# Shaping a minibinder for a DUF306 protein

The target was a DUF306 domain-containing protein from Cyclobacteriaceae.

Target sequence: MKSLQSIPTFVFLCLFLFSACSSEPIQLSDYDWKVTQLAGSNAPKAKLESLTLEFKEGQEIGGFAGCNEFRGGATYNQQQIKFSTLYTNNQSCEDAALERIYLKNLESSVNYIYNANKLVMQDQSGNILVELEKL

Starting binder: QNQNQNLSGGEQEEERRLRRQFSQMYYAQKTQEFEEEMRQQGGGQPTIEQFQEQMKTARQNFEPKFQEYLREYRAQ

The predicted pose of the binder on its target:
Amino acid sequence: MKSLQSIPTFVFLCLFLFSACSSEPIQLSDYDWKVTQLAGSNAPKAKLESLTLEFKEGQEIGGFAGCNEFRGGATYNQQQIKFSTLYTNNQSCEDAALERIYLKNLESSVNYIYNANKLVMQDQSGNILVELEKL
Amino acid sequence: QNQNQNLSGGEQEEERRLRRQFSQMYYAQKTQEFEEEMRQQGGGQPTIEQFQEQMKTARQNFEPKFQEYLREYRAQ
Repeated sequence: MKSLQSIPTFVFLCLFLFSACSSEPIQLSDYDWKVTQLAGSNAPKAKLESLTLEFKEGQEIGGFAGCNEFRGGATYNQQQIKFSTLYTNNQSCEDAALERIYLKNLESSVNYIYNANKLVMQDQSGNILVELEKL
Repeated sequence: QNQNQNLSGGEQEEERRLRRQFSQMYYAQKTQEFEEEMRQQGGGQPTIEQFQEQMKTARQNFEPKFQEYLREYRAQ
């Protein structure tokens, strides 16, 4: 009645799966990005997806913020990101409140993760501020 | 040929690491300098064109500044 001890084999398999659960490395500048979720906004998904982020040379970034293009700087490593003040040409439109939320959330980001085709910007407490996916 | 590659291999890796670190510091400093300059000007809001011109100048000056940094680093 003594079954084989399969626990050691299962533990060995779990060690392999544990390694496969690591975050994927990503080079943010290889892609342009669109917003899919934005903390503090109830805008429709289609409106959110008009908001963009591009990583440019010399640690510049830019994109479309809803009313305006924006530009600024960002530094990042494998987990951390810090945006500078983000600049626009200050044209107002019906999406001005959305634009302010988006730019504020970018400027408040301190961490990011990339997994399963989602780029997630987080505050210091780990709350999601912006979710993006590749264009 | 191989001697130069072997002698410079470790130095090339160190130089790439130092370049990345210096680049992060250098460009963060340049954006901070732009932010401070704009704040000191008062009421006007900076334009994207003003920011882009500052960063273009920063990029043009990057390599000479990095070589100066690298020389000082290696003189220790």

All structures and binding outcomes described here were predicted by computer, and none was measured.

## Helix 1 and the connecting loop

The first step, p.Ser23Gln + p.Tyr27Ile + p.Gln45Leu, ranked far worse than the starting binder, which served as the initial reference. Binder Tyr27 had rested against target Gly58 and Gln59, Ser23 had grazed that same glutamine, and Gln45 had hydrogen-bonded to target Asn90. The variant could not be placed reliably, so its contacts are unknown, but losing a flat ring over a glycine may have hurt.

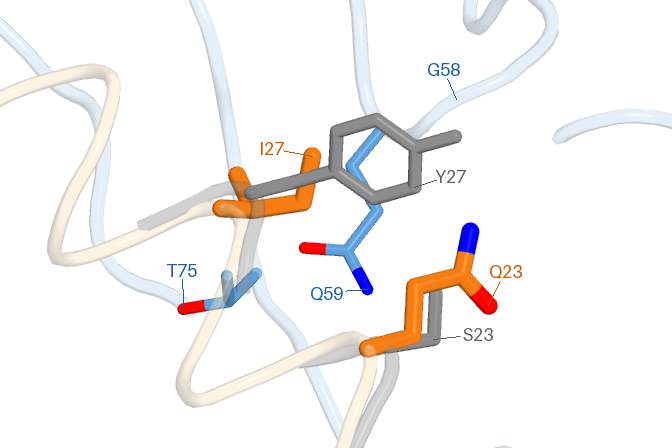
Mutations p.Tyr27Ile + p.Ser23Gln near target Gly58, Gln59 and Thr75, with old side chains gray, new ones orange and target residues blue. Here and below, any dashes link polar atoms that lie close in one sampled model; some don't hold up in repeat predictions, and the text doesn't count them.

With p.Gln24Thr + p.Glu35His + p.Thr47Gln, the design was predicted to bind much more weakly. Binder Gln24 had hydrogen-bonded to the backbone of target Tyr76, and binder Glu35 to target Thr85, while Thr47 had hardly touched the target. No trustworthy pose emerged; perhaps threonine and histidine could not reproduce those bonds.

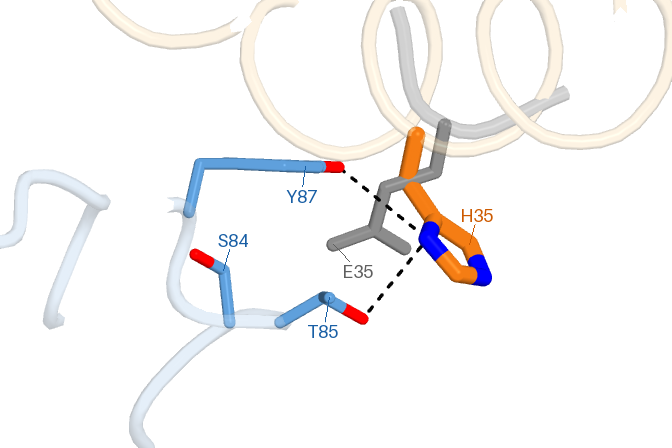
Mutation p.Glu35His beside target Ser84, Thr85 and Tyr87.

## Helix 2 around target Glu60

The pair p.Phe51Trp + p.Arg59Lys was inferior by the score. Binder Phe51 had nestled among target Glu60, Arg71, Gly72 and Tyr87, and binder Arg59 had formed a salt bridge with target Glu60. Both mutations kept the chemical class, hinting that shape mattered, although the variant's placement was uncertain.

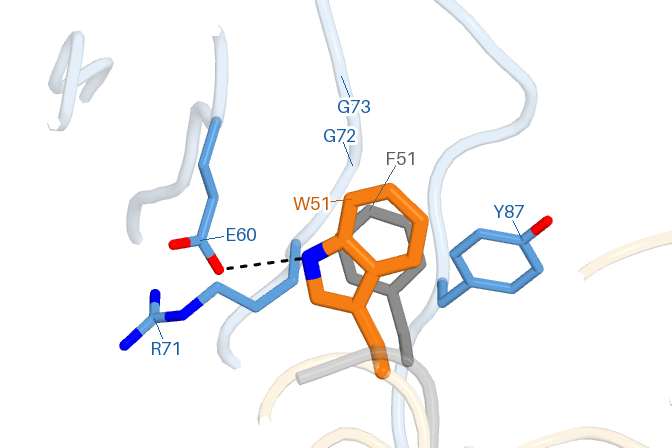
Mutation p.Phe51Trp among target Glu60, Arg71, Gly72 and Tyr87.

Next, p.Glu49Asn + p.Met55Tyr ranked worse, leaving the starting binder as the reference. Binder Glu49 had only brushed target Asn89, and binder Met55 had skimmed target Gly58 and Glu60. With no dependable new pose, those faint contacts did not explain the result.

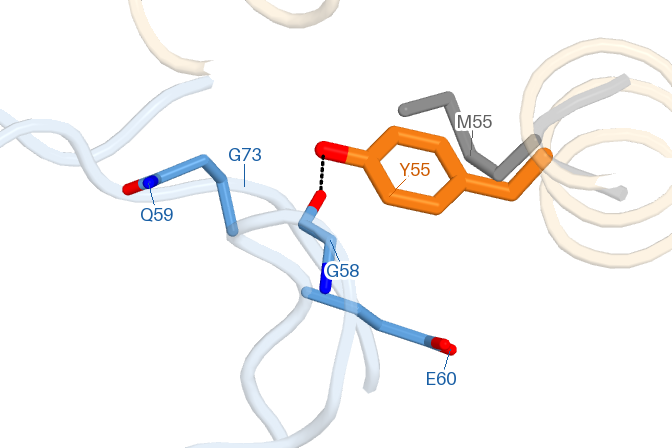
Mutation p.Met55Tyr near target Gly58, Gln59, Glu60 and Gly73.

## Helix 1 along the target's Tyr76 strand

The combination p.Arg20His + p.Gln24Asn + p.Thr31Ile was predicted to bind far better and became the reference. Where Arg20 had made no consistent contact, His20 lay against target Tyr76 and hydrogen-bonded to its backbone. The shorter Asn24 kept glutamine's bond to that backbone, added one to target Gln59 and touched target Thr75. Binder Ile31 settled onto target Gly73 and Ser84, which threonine had only grazed. Better-placed polar groups and added hydrophobic packing probably helped, but no single mutation could be credited.

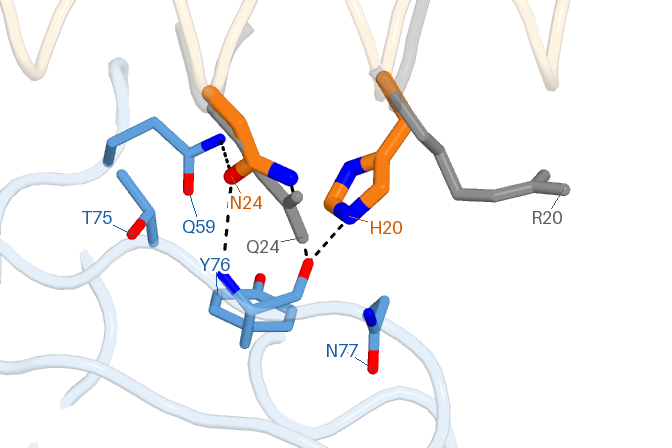
Mutations p.Gln24Asn + p.Arg20His with target Gln59, Thr75, Tyr76 and Asn77.

Against this new reference, p.His20Thr + p.Asn24Tyr ranked far worse. Thr20 had no lasting hold on the target, and Tyr24 leaned on target Thr75 and Tyr76 without asparagine's hydrogen bonds. The strand's backbone apparently needed polar partners that aromatic bulk could not replace.

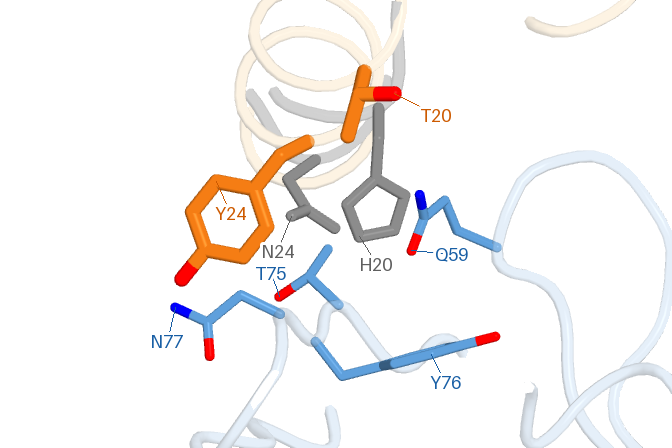
Mutations p.Asn24Tyr + p.His20Thr with target Gln59, Thr75, Tyr76 and Asn77.

## The surfaces around target Tyr87 and Gln59

Much weaker binding was predicted for p.Leu7Arg + p.Phe34Ile + p.Phe51Leu. Both binder phenylalanines had pressed against target Tyr87, whereas Leu7 had no regular partner on the target. The new arrangement was unresolved, but removing both rings plausibly loosened the packing around that tyrosine.

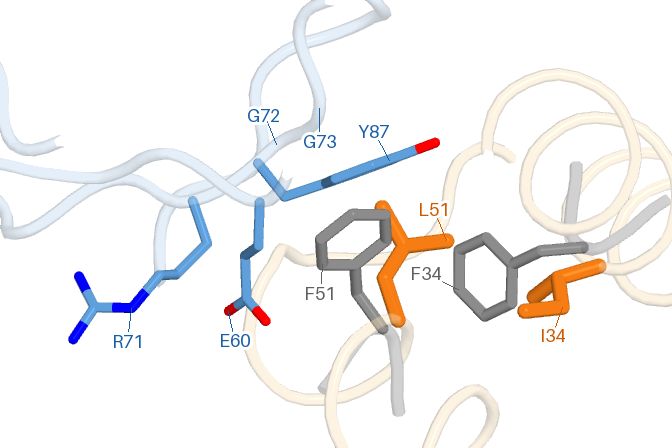
Mutations p.Phe51Leu + p.Phe34Ile near target Glu60, Arg71, Gly72 and Tyr87.

The step p.Tyr27Leu + p.Ile48Tyr was far inferior by the score. Leu27 kept contact with target Gln59 but traded Gly58 for Gly73 and Ala74. Binder Tyr48 retained isoleucine's contacts with target Arg71, Tyr87 and Thr88 and added Asn89. Elsewhere, binder Phe51 lost target Glu60 and binder Arg59 lost target Gly58, suggesting that the new side chains disturbed the seating of helix 2.

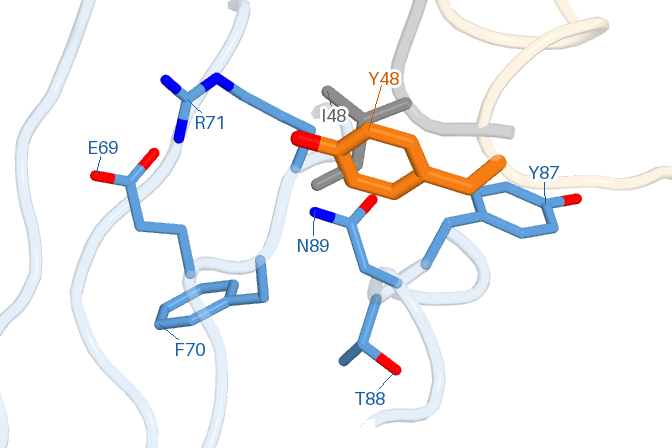
Mutation p.Ile48Tyr among target Arg71, Tyr87, Thr88 and Asn89.

Enlarging two side chains through p.Asn24Gln + p.Tyr27Trp gave a design that ranked far worse. Both original residues had engaged target Gln59, so crowding there was a possible cause, though no reliable pose was available to show it.

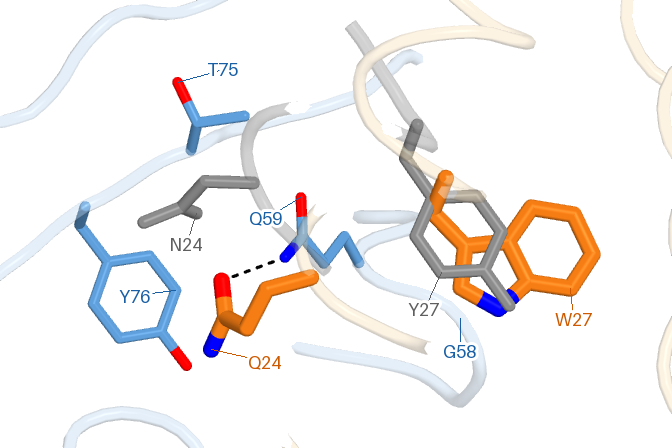
Mutations p.Asn24Gln + p.Tyr27Trp beside target Gly58, Gln59, Thr75 and Tyr76.

The variant p.His20Ile + p.Glu35Asn + p.Phe51Gly was predicted to bind worse. Ile20 gave up histidine's hold on target Tyr76. Binder Asn35 hydrogen-bonded to target Thr85 and touched Ser84, but lacked glutamate's bond to target Tyr87. Binder Gly51 bonded to that tyrosine through its backbone, without the ring's broad packing. The whole binder shifted, and its Asn24 switched a hydrogen bond from target Gln59 to Thr75; the new contacts may have partly offset the losses.

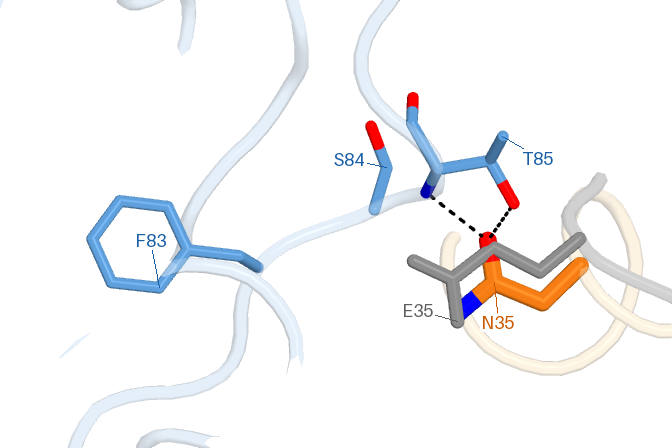
Mutation p.Glu35Asn with target Phe83, Ser84 and Thr85.

With p.Phe34Trp + p.Ile48Met, the design was predicted to bind more tightly, and it took over as the reference. Trp34 stayed on target Tyr87 with a larger ring system. Binder Met48 kept target Arg71, Tyr87 and Thr88 while also reaching Glu69, Phe70 and Asn89, perhaps because a flexible, unbranched chain followed this surface well. Binder Gln52 and Met55 gained packing against target Arg71 and Glu60, respectively, while binder Ile31 lost target Gly73. Either mutation, or both, could have supplied the gain.

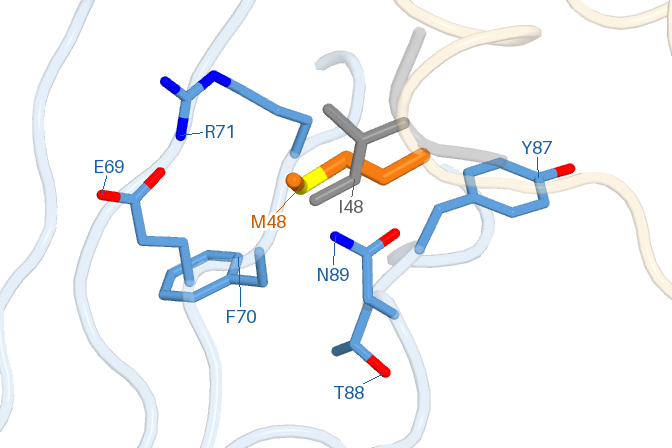
Mutation p.Ile48Met among target Glu69, Phe70, Arg71, Tyr87, Thr88 and Asn89.

## Both helices and the target's Glu60–Arg71 patch

The pair p.His20Met + p.Gln52Phe ranked far below the updated reference. Methionine lacked the ring nitrogens with which His20 could hydrogen-bond to target Tyr76, and phenylalanine replaced a polar side chain beside target Arg71. Either might have mattered, but the complex was too uncertain to interpret.

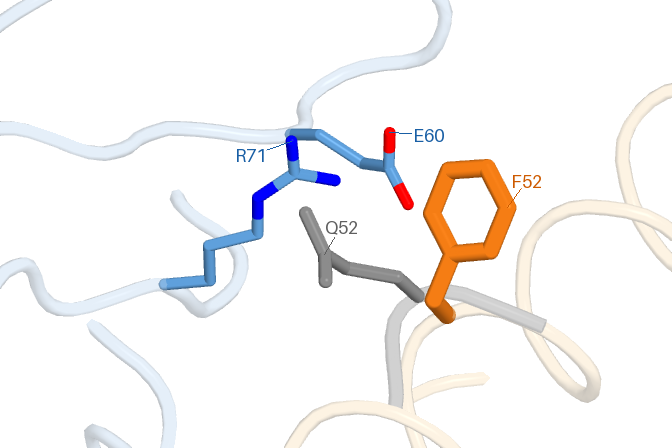
Mutation p.Gln52Phe near target Glu60 and Arg71.

Predicted binding was also far worse for p.Asn24Ser + p.Met48Leu + p.Phe51His, which found no convincing pose. Serine may have been too short to bridge target Gln59 and Tyr76. Branched leucine and polar histidine may also have fitted poorly where binder Met48 and Phe51 had covered target Arg71 and Tyr87.

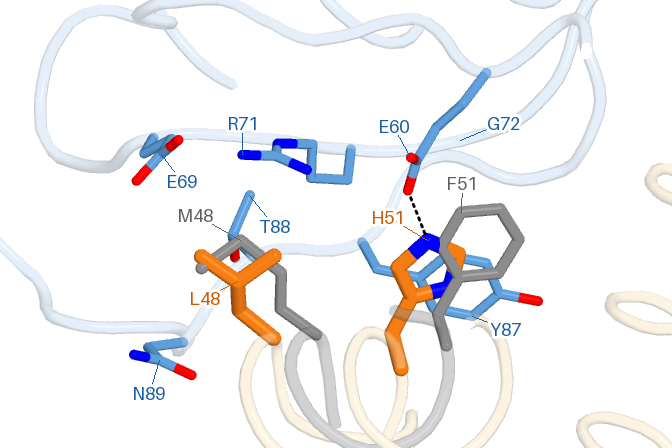
Mutations p.Met48Leu + p.Phe51His with target Glu60, Arg71, Tyr87 and their neighbors.

The step p.Asn24Gln + p.Gln52Glu + p.Arg59Tyr was inferior by the score. Gln24 still bonded to the backbone of target Tyr76 but only rested against target Gln59, and binder His20 lost its hold on Tyr76. Binder Glu52 gained a salt bridge with target Arg71, yet sat close to the like-charged target Glu60. Binder Tyr59 exchanged arginine's salt bridge with Glu60 for a hydrogen bond to target Glu57. The new bonds apparently did not repay these costs.

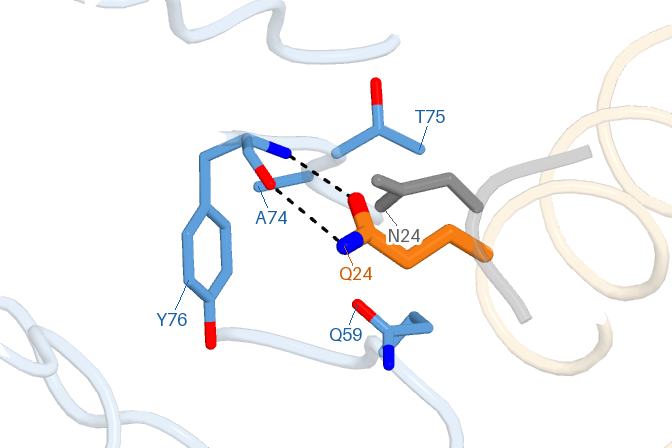
Mutation p.Asn24Gln beside target Gln59, Ala74, Thr75 and Tyr76.

Rearranging charge through p.Tyr27Arg + p.Glu49Arg + p.Arg59Glu led to much weaker predicted binding. In the reference, binder Tyr27 had covered target Gly58 and Gln59, binder Glu49 had hydrogen-bonded to target Asn89, and binder Arg59 had lain against target Glu57 while pairing with Glu60. A glutamate facing those acids would probably be repelled, although the variant's position remained unclear.

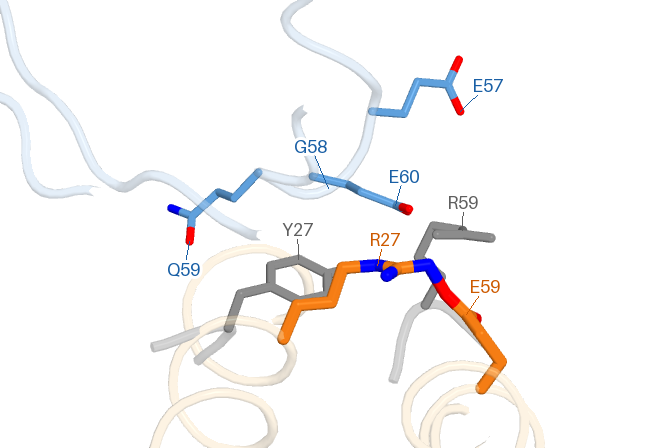
Mutations p.Tyr27Arg + p.Arg59Glu near target Glu57, Gly58, Gln59 and Glu60.

The combination p.Ala28Leu + p.Ile31Glu + p.Gln52Asp ranked far worse. Leu28, like alanine, only skimmed target Thr75. Binder Glu31 replaced packing against target Ser84 with a hydrogen bond, and binder Asp52 formed a salt bridge with target Arg71. Meanwhile, binder Phe51 and Arg59 lost packing against target Glu60 and Gly58, respectively. Stripping water from the new carboxylates may have cost more than their bonds returned.

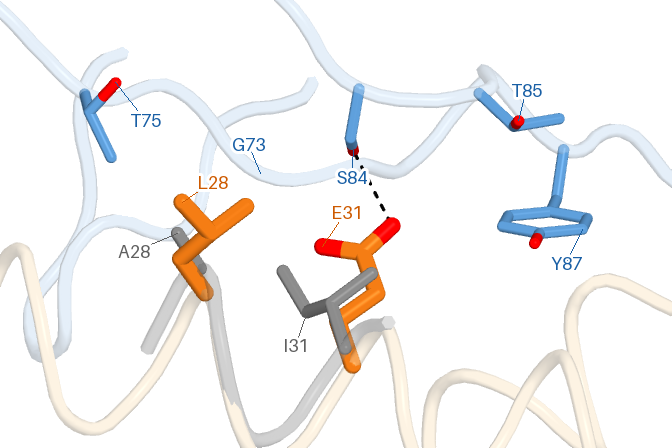
Mutations p.Ile31Glu + p.Ala28Leu with target Gly73, Thr75, Ser84 and their neighbors.

## The whole interface

The best design carried p.Arg20His + p.Gln24Asn + p.Thr31Ile + p.Phe34Trp + p.Ile48Met. It ranked far better than the starting binder, and its interface was predicted with confidence.

Final binder: QNQNQNLSGGEQEEERRLRHQFSNMYYAQKIQEWEEEMRQQGGGQPTMEQFQEQMKTARQNFEPKFQEYLREYRAQ

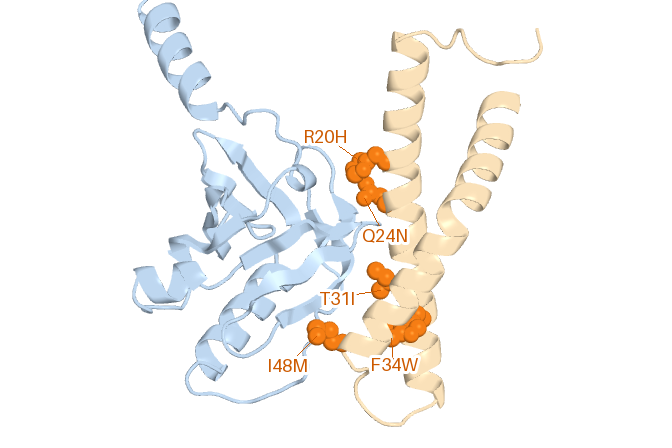
The final complex, with the target pale blue, the binder pale orange and side chains that differ from the start as orange spheres.

On helix 1, the predictions favored hydrogen-bonding side chains, His20 and Asn24, facing the backbone of target Tyr76, with the asparagine also reaching target Gln59. Alongside them, the preferred binder had aromatic Tyr27 over target Gly58 and Gln59, and hydrophobic Ile31 against target Ser84.

Around target Tyr87 and Arg71, they favored aromatic rings at binder positions 34 and 51 and a flexible hydrophobic chain at 48. Polar support came from binder Glu35 and Glu49, bonded to target Tyr87 and Asn89, and from the positive binder Arg59, paired with target Glu60.

The predictions argued against giving up the hydrogen bonds at binder positions 20 and 24, replacing Tyr27, Phe51 or Arg59, and placing acids at 31 or 52. Because every step changed several residues, these preferences rested on combinations and remained tentative for any one position.